Researcher: The starting design is an 86-residue minibinder against a histidine phosphatase family protein from Bacteroidota.

Target: MKKLYLIRHAKSSWDDPSLDDFDRPLNGRGKRDAPFMAELLAARKFGPDALVSSPAKRAITTARHFADAFGVERSSIIQERGIYEASAGELLDIINDFTDDWQTVLFFGHNPAFTMLANLFTTSYIGNIPTCGIVGIELSVGRWRELERGGGRVVEFHFPKQHFPG

Starting design: MPIDVERYPPFEEVVRQIRSLVGDRVPEEDIRRLARDFLRYNLERFGEAVLDARGFFDDEVIGSVIHARRDRHPGAPLVLAALARR

Backbone model:
């Protein structure tokens, strides 16, 4: 059964206003949350076949923490420019092109599109995927190209504030 | 006919979020202009589903759009400075 993890990038920094949005790094909270959430997911004792990330600094940096937690080389992360500023439909087009050799994929990107995409696969409305939130989706179809609205089911949803009450 | 985003519930939600960041340091009319331009950007990019959104637009999403368009709004530097303190 194919599984897709939607992972929104961890919290970014606004400290340097001269940076373009693409280049904004993680902030202190994001640097705490990314390795923590990566280890939480890695404790599920599975091996992802691919990590596919937006190349925006905040997303690829988050993806690198997940690579470390899973024992995967950072250089093997596939950077897909099309994820940056993508609509949910454009994200589906990207997912439809994944090789069927991949059974489990970690997919790193941005809101609002990631929240909109997750809602295609759930009857329990997700109001927001917080930064560094993780949505696990089981595909009900055998091939990535067959994935469309209703072709999968949200089976897990984790986010940093579940672990840091405040 | 362009959609009047100000008539949809997410507009006032975004206004409240920006106001919570800047308070009275930015005139209300500029806060509302930022919220309008933010929501129009999202409508154009992601489609009409954003007009039914509830809670989609946290500080990170609002900040990203305001940052990318910061040269267009005199209140944008104050919003970004407030985000930096969080």
């Amino acid at each position: 059964m194919k599984k897709l993890y939607l992972i929104r990038h961890a919290k970014s920094s606004w400290d340097d206003p001269s940076l373009d949005d693409f280049d904004r790094p993680l902030n202190g909270r994001g640097k705490r949350d990314a390795p923590f959430m990566a280890e939480l997911l890695a404790a599920r004792k599975f091996g992802p076949d691919a990590l596919v990330s937006s190349p925006a600094k905040r997303a690829i940096t988050t993806a690198r923490h997940f690579a470390d937690a899973f024992g995967v080389e950072r250089s093997s992360i596939i950077q897909e420019r099309g994820i940056y500023e993508a609509s949910a439909g454009e994200l589906l087009d990207i997912i439809n092109d994944f090789t069927d050799d991949w059974q489990t994929v970690l997919f790193f990107g941005h809101n609002p599109a990631f929240t909109m995409l997750a809602n295609l696969f759930t009857t329990s409305y997700i109001g927001n995927i917080p930064t560094c939130g993780i949505v696990g989706i089981e595909l009900s179809v055998g091939r990535w190209r067959e994935l469309e609205r209703g072709g999968g089911r949200v089976v897990e949803f984790h986010f940093p504030k579940q672990h840091f009450p405040g | 006919m362009p959609i009047d985003v100000e008539r949809y519930p997410p507009f006032e939600e975004v206004v409240r979020q920006i106001r919570s960041l800047v308070g009275d340091r930015v005139p209300e009319e500029d806060i509302r202009r930022l919220a309008r331009d933010f929501l129009r950007y999202n409508l154009e990019r992601f489609g009409e589903a954003v007009l039914d959104a509830r809670g989609f637009f946290d500080d990170e999403v609002i900040g990203s759009v305001i940052h990318a368009r910061r040269d267009r709004h005199p209140g944008a530097p104050l919003v970004l400075a407030a985000l930096a303190r969080r």

How does it sit?

Modeller: All structures and binding effects here are computed, not measured. Binder Phe46, Val50 and Phe56 cover the target patch around Pro112 and Met116. Binder Asp58, Glu60 and Ser64 meet a polar region containing target Arg8, Ser12 and Arg24, while helix 5 rests against target Trp14. Each design makes replacements in the parent, the best binder so far.

Researcher: Valine 61 to phenylalanine comes with alanine 84 to methionine. The old residues touch target Asn111 and Trp14, respectively. Harmful or helpful?

Modeller: Very harmful, the prediction suggests. Both keep their partners and Phe61 adds target Pro112, but binder Phe46, Phe56 and Phe57 each lose a contact. The added bulk may disturb the fit.

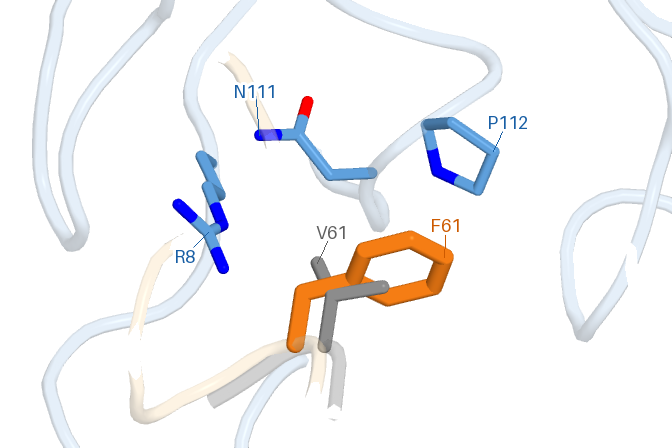
Valine 61 to phenylalanine near target Arg8, Asn111 and Pro112, with the old side chain gray, the new orange and target residues blue. Here and below, any dashes link polar atoms that lie close in one sampled model; the description keeps to bonds found in a majority of the models.

Researcher: Comment on arginine 45 to lysine, in helix 2 against target Glu85, with alanine 84 to phenylalanine, against target Trp14.

Modeller: They strongly disfavour predicted binding. Lys45 stays on Glu85, adding a backbone hydrogen bond. Phe84 reaches target Asp16 and Pro17, but binder Leu80 leaves Trp14, possibly through crowding.

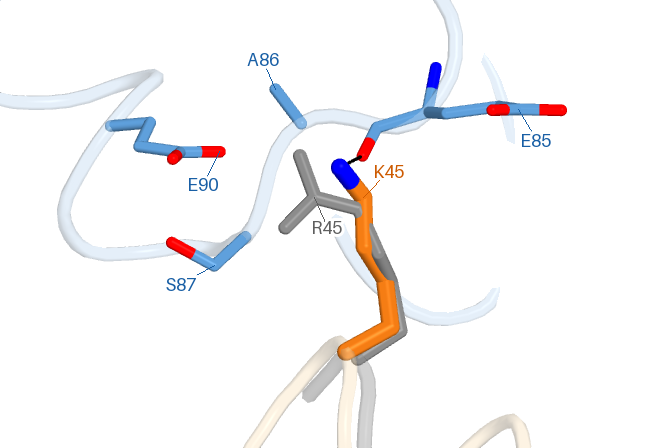
Arginine 45 to lysine near target Glu85 and Glu90.

Researcher: How do phenylalanine 56 to tyrosine and leucine 83 to lysine affect recognition? Loop residue Phe56 touches target Thr115, Met116, Tyr125 and Gly127; Leu83 touches Trp14.

Modeller: Predicted recognition suffers greatly. Tyr56 hydrogen-bonds to target Asn119 but loses the backbone bond to Gly127. Lys83 still touches Trp14, perhaps at the cost of partly burying a charge.

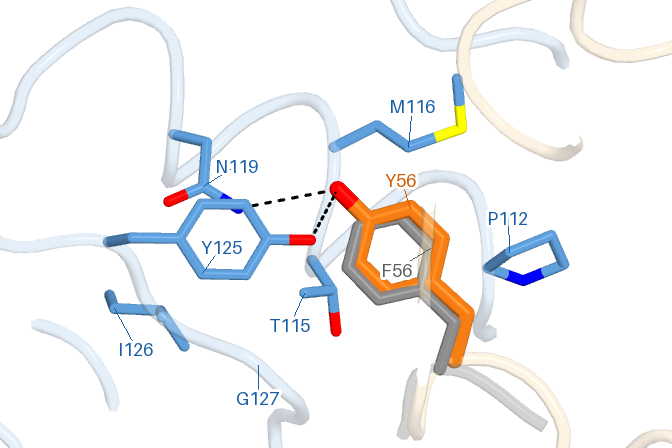
Phenylalanine 56 to tyrosine near target Met116, Asn119 and Gly127.

Researcher: Does arginine 36 to serine, with histidine 67 to valine, weaken the hold? Arg36 has no steady partner; His67, in helix 4, touches target Trp14, Asp20, Arg24 and the Leu19 backbone.

Modeller: No, the modelled hold is about the same, so the parent stays. Ser36 remains free, and Val67 touches only target Trp14 and Asp21. The histidine's hydrogen bond seems dispensable.

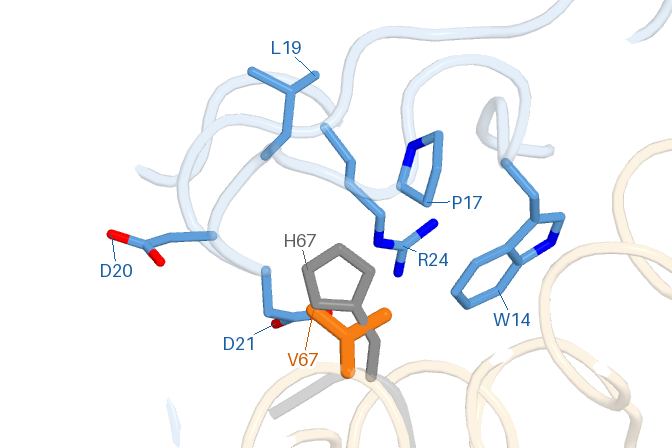
Histidine 67 to valine near target Trp14, Leu19 and Asp21.

Researcher: Are phenylalanine 46 to histidine and glutamate 60 to histidine harmful or helpful? Phe46 contacts target Ala86, Ser87, Pro112, Ala113 and Met116. Glu60 hydrogen-bonds to target Ser12 and forms a salt bridge with Arg24.

Modeller: Harmful, by the prediction. His46 keeps only Pro112 and Met116, while His60 retains a Ser12 bond but loses the salt bridge. Either loss could matter.

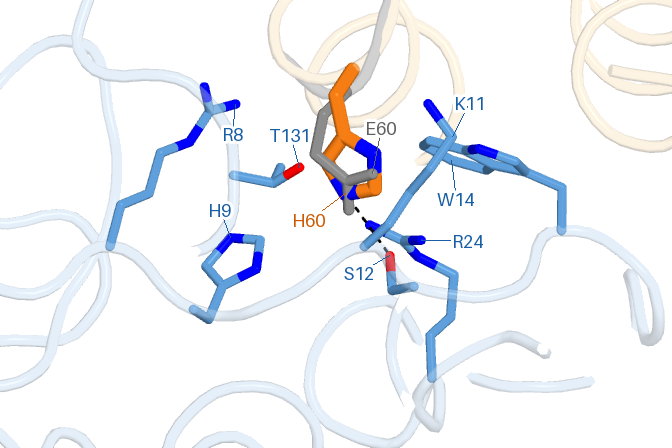
Glutamate 60 to histidine near target Ser12 and Arg24.

Researcher: Comment on phenylalanine 56 to valine, on target Thr115 through Gly127, with histidine 67 to leucine, beside target Trp14 and Arg24.

Modeller: They favour predicted binding, and this becomes the parent. Val56 settles on target Asn111, Pro112 and Thr115; Leu67 contacts Trp14, Asp21 and Arg24. Both give up hydrogen bonds, so better nonpolar fit may be responsible, at either position.

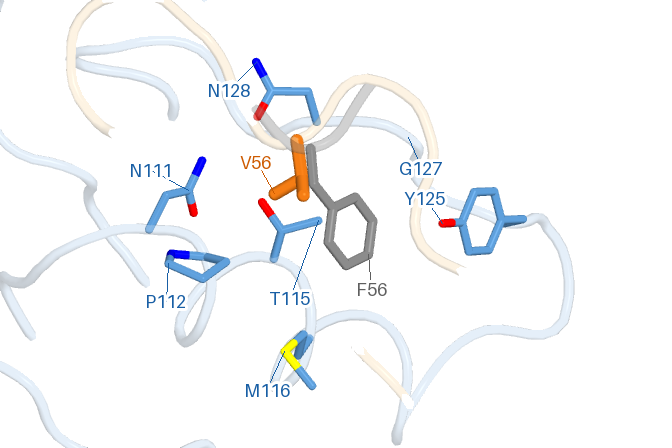
Phenylalanine 56 to valine near target Asn111, Pro112 and Thr115.

Researcher: What happens to recognition with phenylalanine 46 to tyrosine, at the target's Pro112 patch, and glutamate 60 to phenylalanine, at its Ser12 and Arg24?

Modeller: It suffers badly in the prediction. Tyr46 loses target Ala113 and Met116. Phe60 lies against target Lys11 and Trp14, and its ring cannot supply the glutamate's hydrogen bonds or charge, a likely cost.

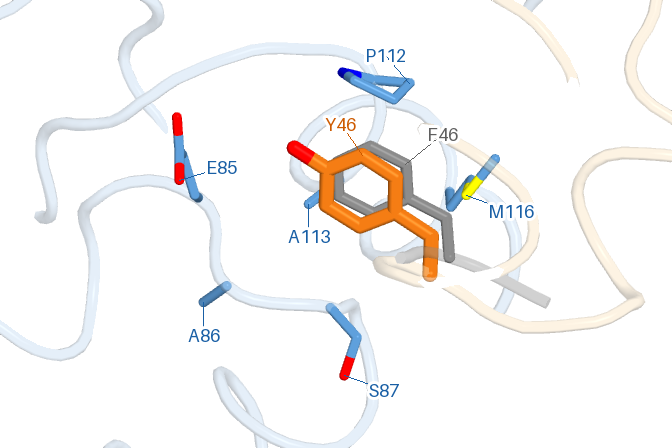
Phenylalanine 46 to tyrosine near target Ala86, Pro112 and Met116.

Researcher: Do asparagine 42 to methionine and aspartate 52 to phenylalanine loosen the hold? The originals only graze target Pro112 and Tyr125, respectively.

Modeller: No, the computed hold barely changes, and neither is kept. Met42 meets Pro112, but binder Val50 loses target Met116, perhaps an even trade. Phe52 remains peripheral.

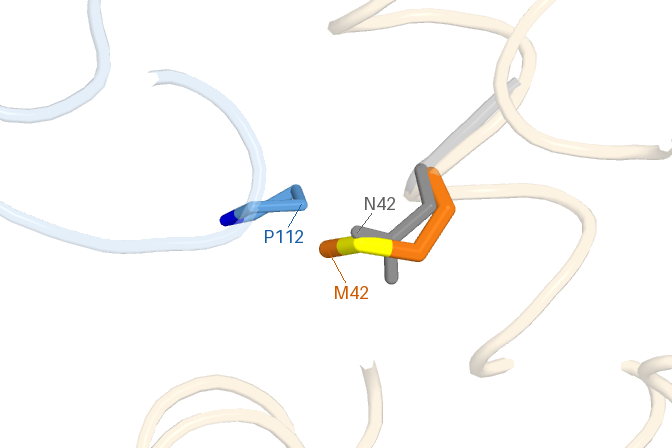
Asparagine 42 to methionine near target Pro112.

Researcher: Now phenylalanine 46 to tyrosine, at the Pro112 patch, accompanies valine 61 to aspartate, on target Asn111. Harmful or helpful?

Modeller: Neither, by the prediction, so the parent stands. Tyr46 keeps all but Ala113, and Asp61 gains a salt bridge with target Arg8. Tyrosine looks tolerable, pointing suspicion at Phe60 in the earlier pairing.

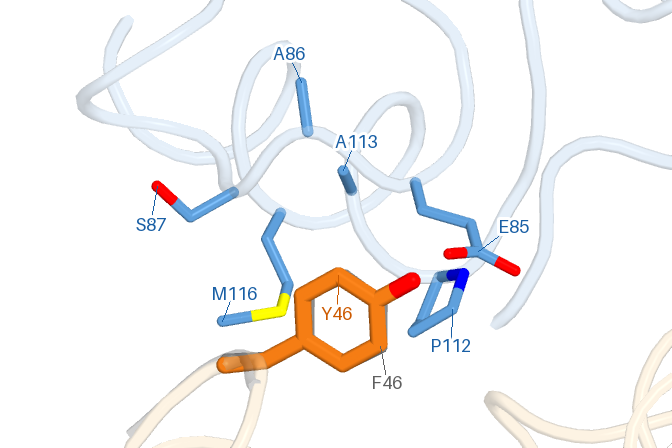
Phenylalanine 46 to tyrosine near target Ser87, Ala113 and Met116.

Researcher: Comment on valine 56 to asparagine, on target Asn111, Pro112 and Thr115, with glutamate 60 to glutamine, at target Ser12 and Arg24.

Modeller: They heavily disfavour modelled binding. Asn56 has no stable contact, and Gln60 keeps the Ser12 bonds without the salt bridge. Lost packing and lost charge probably both count.

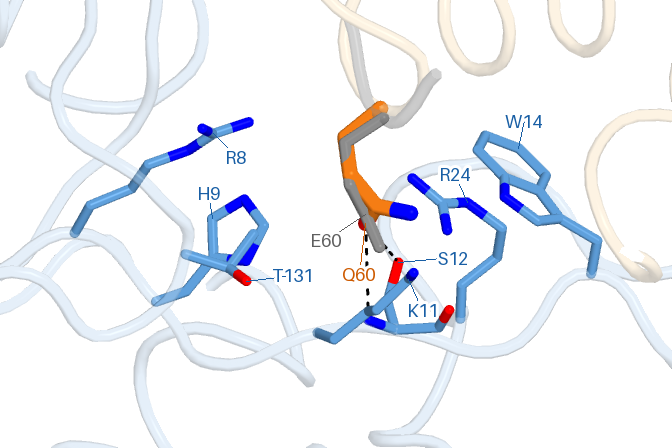
Glutamate 60 to glutamine near target Ser12, Trp14 and Arg24.

Researcher: How does recognition respond to phenylalanine 46 to aspartate, at the Pro112 patch, with leucine 83 to isoleucine, on target Trp14?

Modeller: Predicted recognition suffers. Ile83 keeps Trp14, but Asp46 touches only target Ser87 and Met116. A short, charged side chain probably covers this largely nonpolar surface poorly.

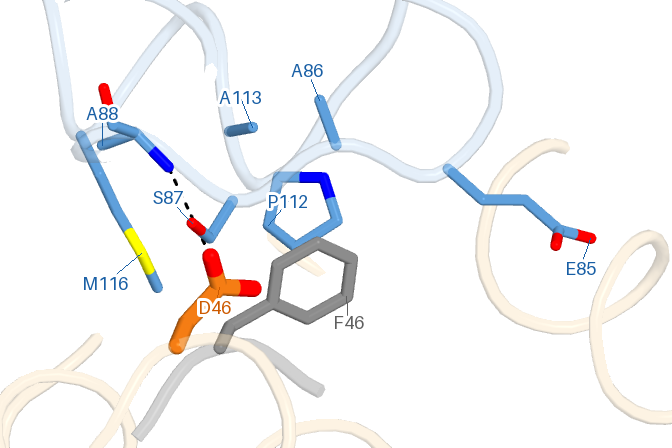
Phenylalanine 46 to aspartate near target Ser87, Pro112 and Met116.

Researcher: Do arginine 54 to proline and alanine 68 to leucine reduce the hold? Loop residue Arg54 brushes target Tyr125 and Gly127; Ala68, in helix 4, has no steady partner.

Modeller: No, the predicted hold becomes firmer, and both are kept. Leu68 reaches target Asp21, and binder Val61 gains Pro112. Pro54 makes no lasting contact but might stiffen the loop.

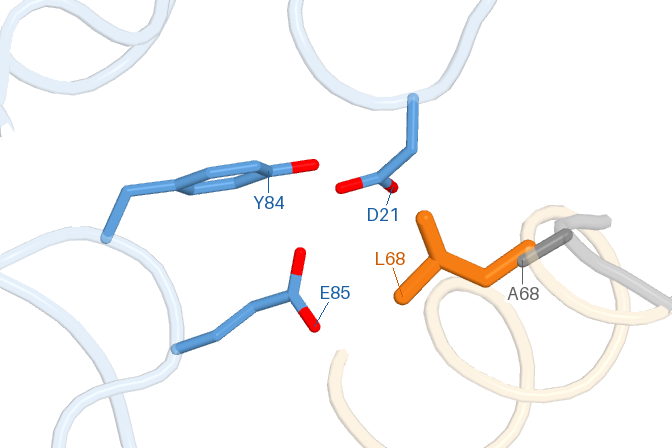
Alanine 68 to leucine near target Asp21, Tyr84 and Glu85.

Researcher: Take asparagine 42 to tyrosine and phenylalanine 57 to leucine, both grazing target Pro112. Add glutamate 60 to aspartate, at target Ser12 and Arg24, and leucine 67 to glutamine, on Trp14, Asp21 and Arg24. Harmful or helpful?

Modeller: Very harmful, as computed. Tyr42 meets Pro112, while binder Leu57 and Val50 lose it. Asp60 pairs with target Arg8 and Arg24 but leaves Thr131, and Gln67 adds hydrogen bonds. These contacts do not clearly explain so large a drop.

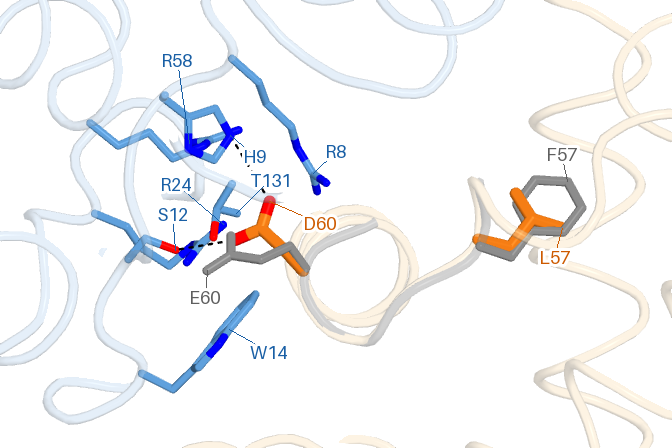
Glutamate 60 to aspartate and phenylalanine 57 to leucine, with target Arg8, Ser12 and Arg24.

Researcher: Comment on alanine 53 to methionine, glycine 55 to aspartate, valine 61 to threonine and proline 77 to glutamine. Ala53 skims target Tyr125, Gly55 skims Gly127 and Asn128, Val61 touches Asn111 and Pro112, and Pro77 has no steady partner.

Modeller: Together they favour predicted binding, giving a new parent. Met53 reaches target Thr115 and Met116, Asp55 contacts Gly127, Thr61 keeps Asn111, and Gln77 stays free. Methionine may refill space vacated by Phe56, though its contribution is not isolated.

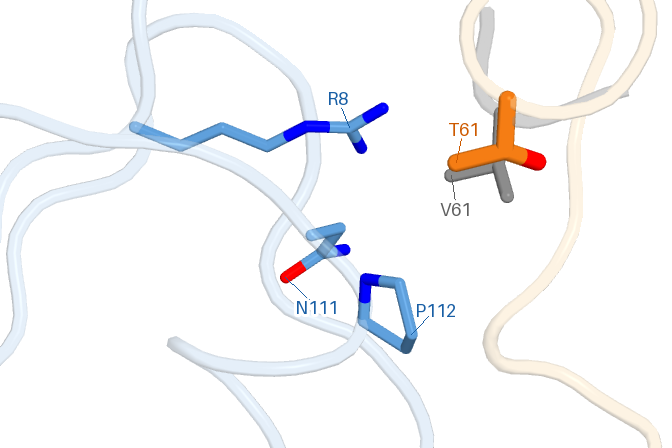
Valine 61 to threonine near target Arg8, Asn111 and Pro112.

Researcher: What do glutamate 60 to valine and leucine 83 to alanine do to recognition? Glu60 now touches target His9, Lys11, Ser12, Arg24 and Thr131; Leu83 touches Trp14.

Modeller: Modelled recognition falls sharply. Ala83 still meets Trp14, but Val60 keeps only Thr131, probably leaving the polar site poorly satisfied.

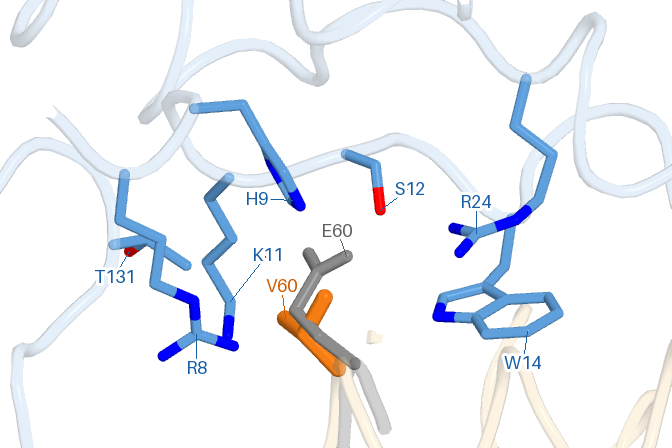
Glutamate 60 to valine near target Ser12, Arg24 and Thr131.

Researcher: Does aspartate 55 to asparagine, on target Gly127, with glutamate 60 to leucine, at target Ser12 and Arg24, weaken the hold?

Modeller: Yes, the predicted hold is reduced. Asn55 only brushes Gly127 and Asn128, and Leu60 touches just target Lys11. Similar size apparently cannot substitute for the carboxylate.

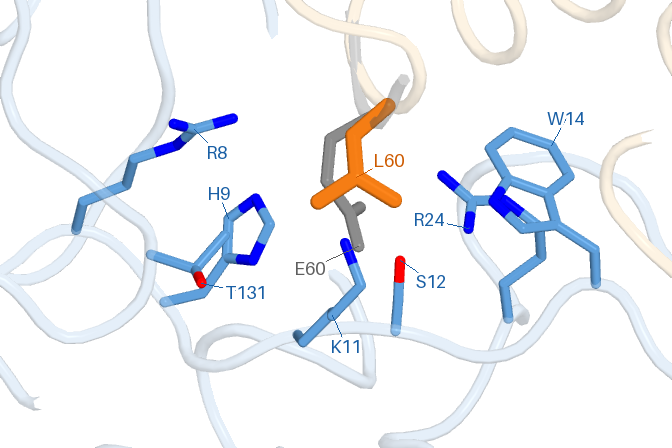
Glutamate 60 to leucine near target Lys11, Ser12 and Arg24.

Researcher: Are serine 64 to threonine and leucine 78 to isoleucine harmful or helpful? Ser64 hydrogen-bonds to target Asp21 and Arg24; Leu78 has no steady partner.

Modeller: Neither, in the model, and the parent stays. Thr64 preserves both bonds, presumably because it retains a hydroxyl, and Ile78 remains free.

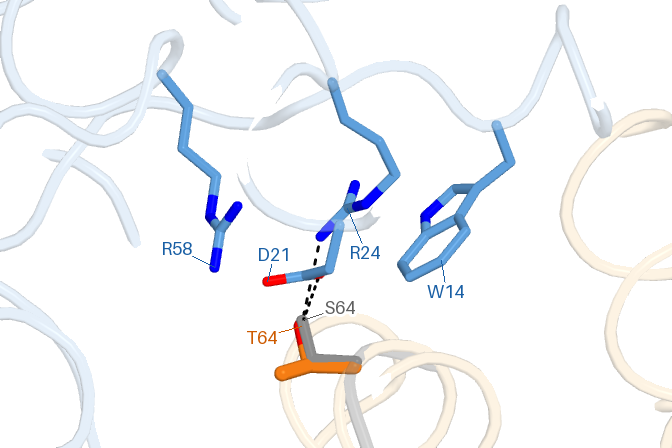
Serine 64 to threonine near target Asp21 and Arg24.

Researcher: Comment on phenylalanine 46 to tyrosine, at the Pro112 patch, with aspartate 55 to glutamine, on target Gly127.

Modeller: Predicted binding is essentially unchanged, so neither is adopted. Both keep their partners, suggesting that position 46 accommodates a hydroxyl and position 55 needs no charge.

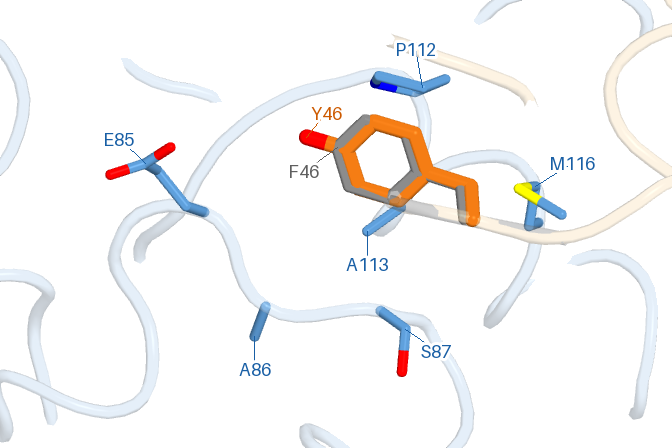
Phenylalanine 46 to tyrosine near target Ala86, Ala113 and Met116.

Researcher: Which design is best overall?

Modeller: The current parent, carrying Met53, Pro54, Asp55, Val56, Thr61, Leu67, Leu68 and Gln77. It is predicted to bind far better than the start, with a confidently modelled interface.

Final design: MPIDVERYPPFEEVVRQIRSLVGDRVPEEDIRRLARDFLRYNLERFGEAVLDMPDVFDDETIGSVILLRRDRHPGAQLVLAALARR

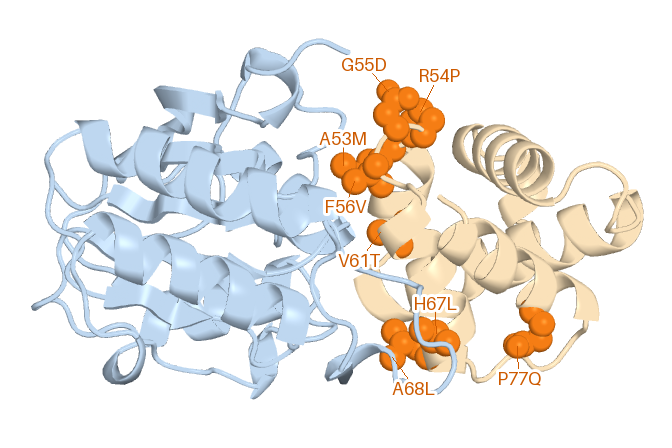
The final complex, with the target pale blue, the binder pale orange and side chains differing from the start as orange spheres.

Researcher: What does this target want from a binder?

Modeller: The predictions favour glutamate at binder position 60, engaging target Ser12 and Arg24. Every design replacing it fares worse, even with aspartate, although other replacements always accompany it. Nearby, they support Asp58 against target Arg8 and a small hydroxyl side chain at 64.

On the target's Pro112 and Met116 patch, they favour phenylalanine or tyrosine at 46, supported by Val50, Met53 and Val56. Leucines at 67 and 68 suit the surface by target Asp21, with Leu67, Leu80, Leu83 and Ala84 covering Trp14.

More tentatively, they argue against histidine or aspartate at 46, asparagine or tyrosine at 56, phenylalanine at 61, lysine at 83 and bulk at 84. Extra hydrogen bonds or salt bridges do not reliably improve predicted binding.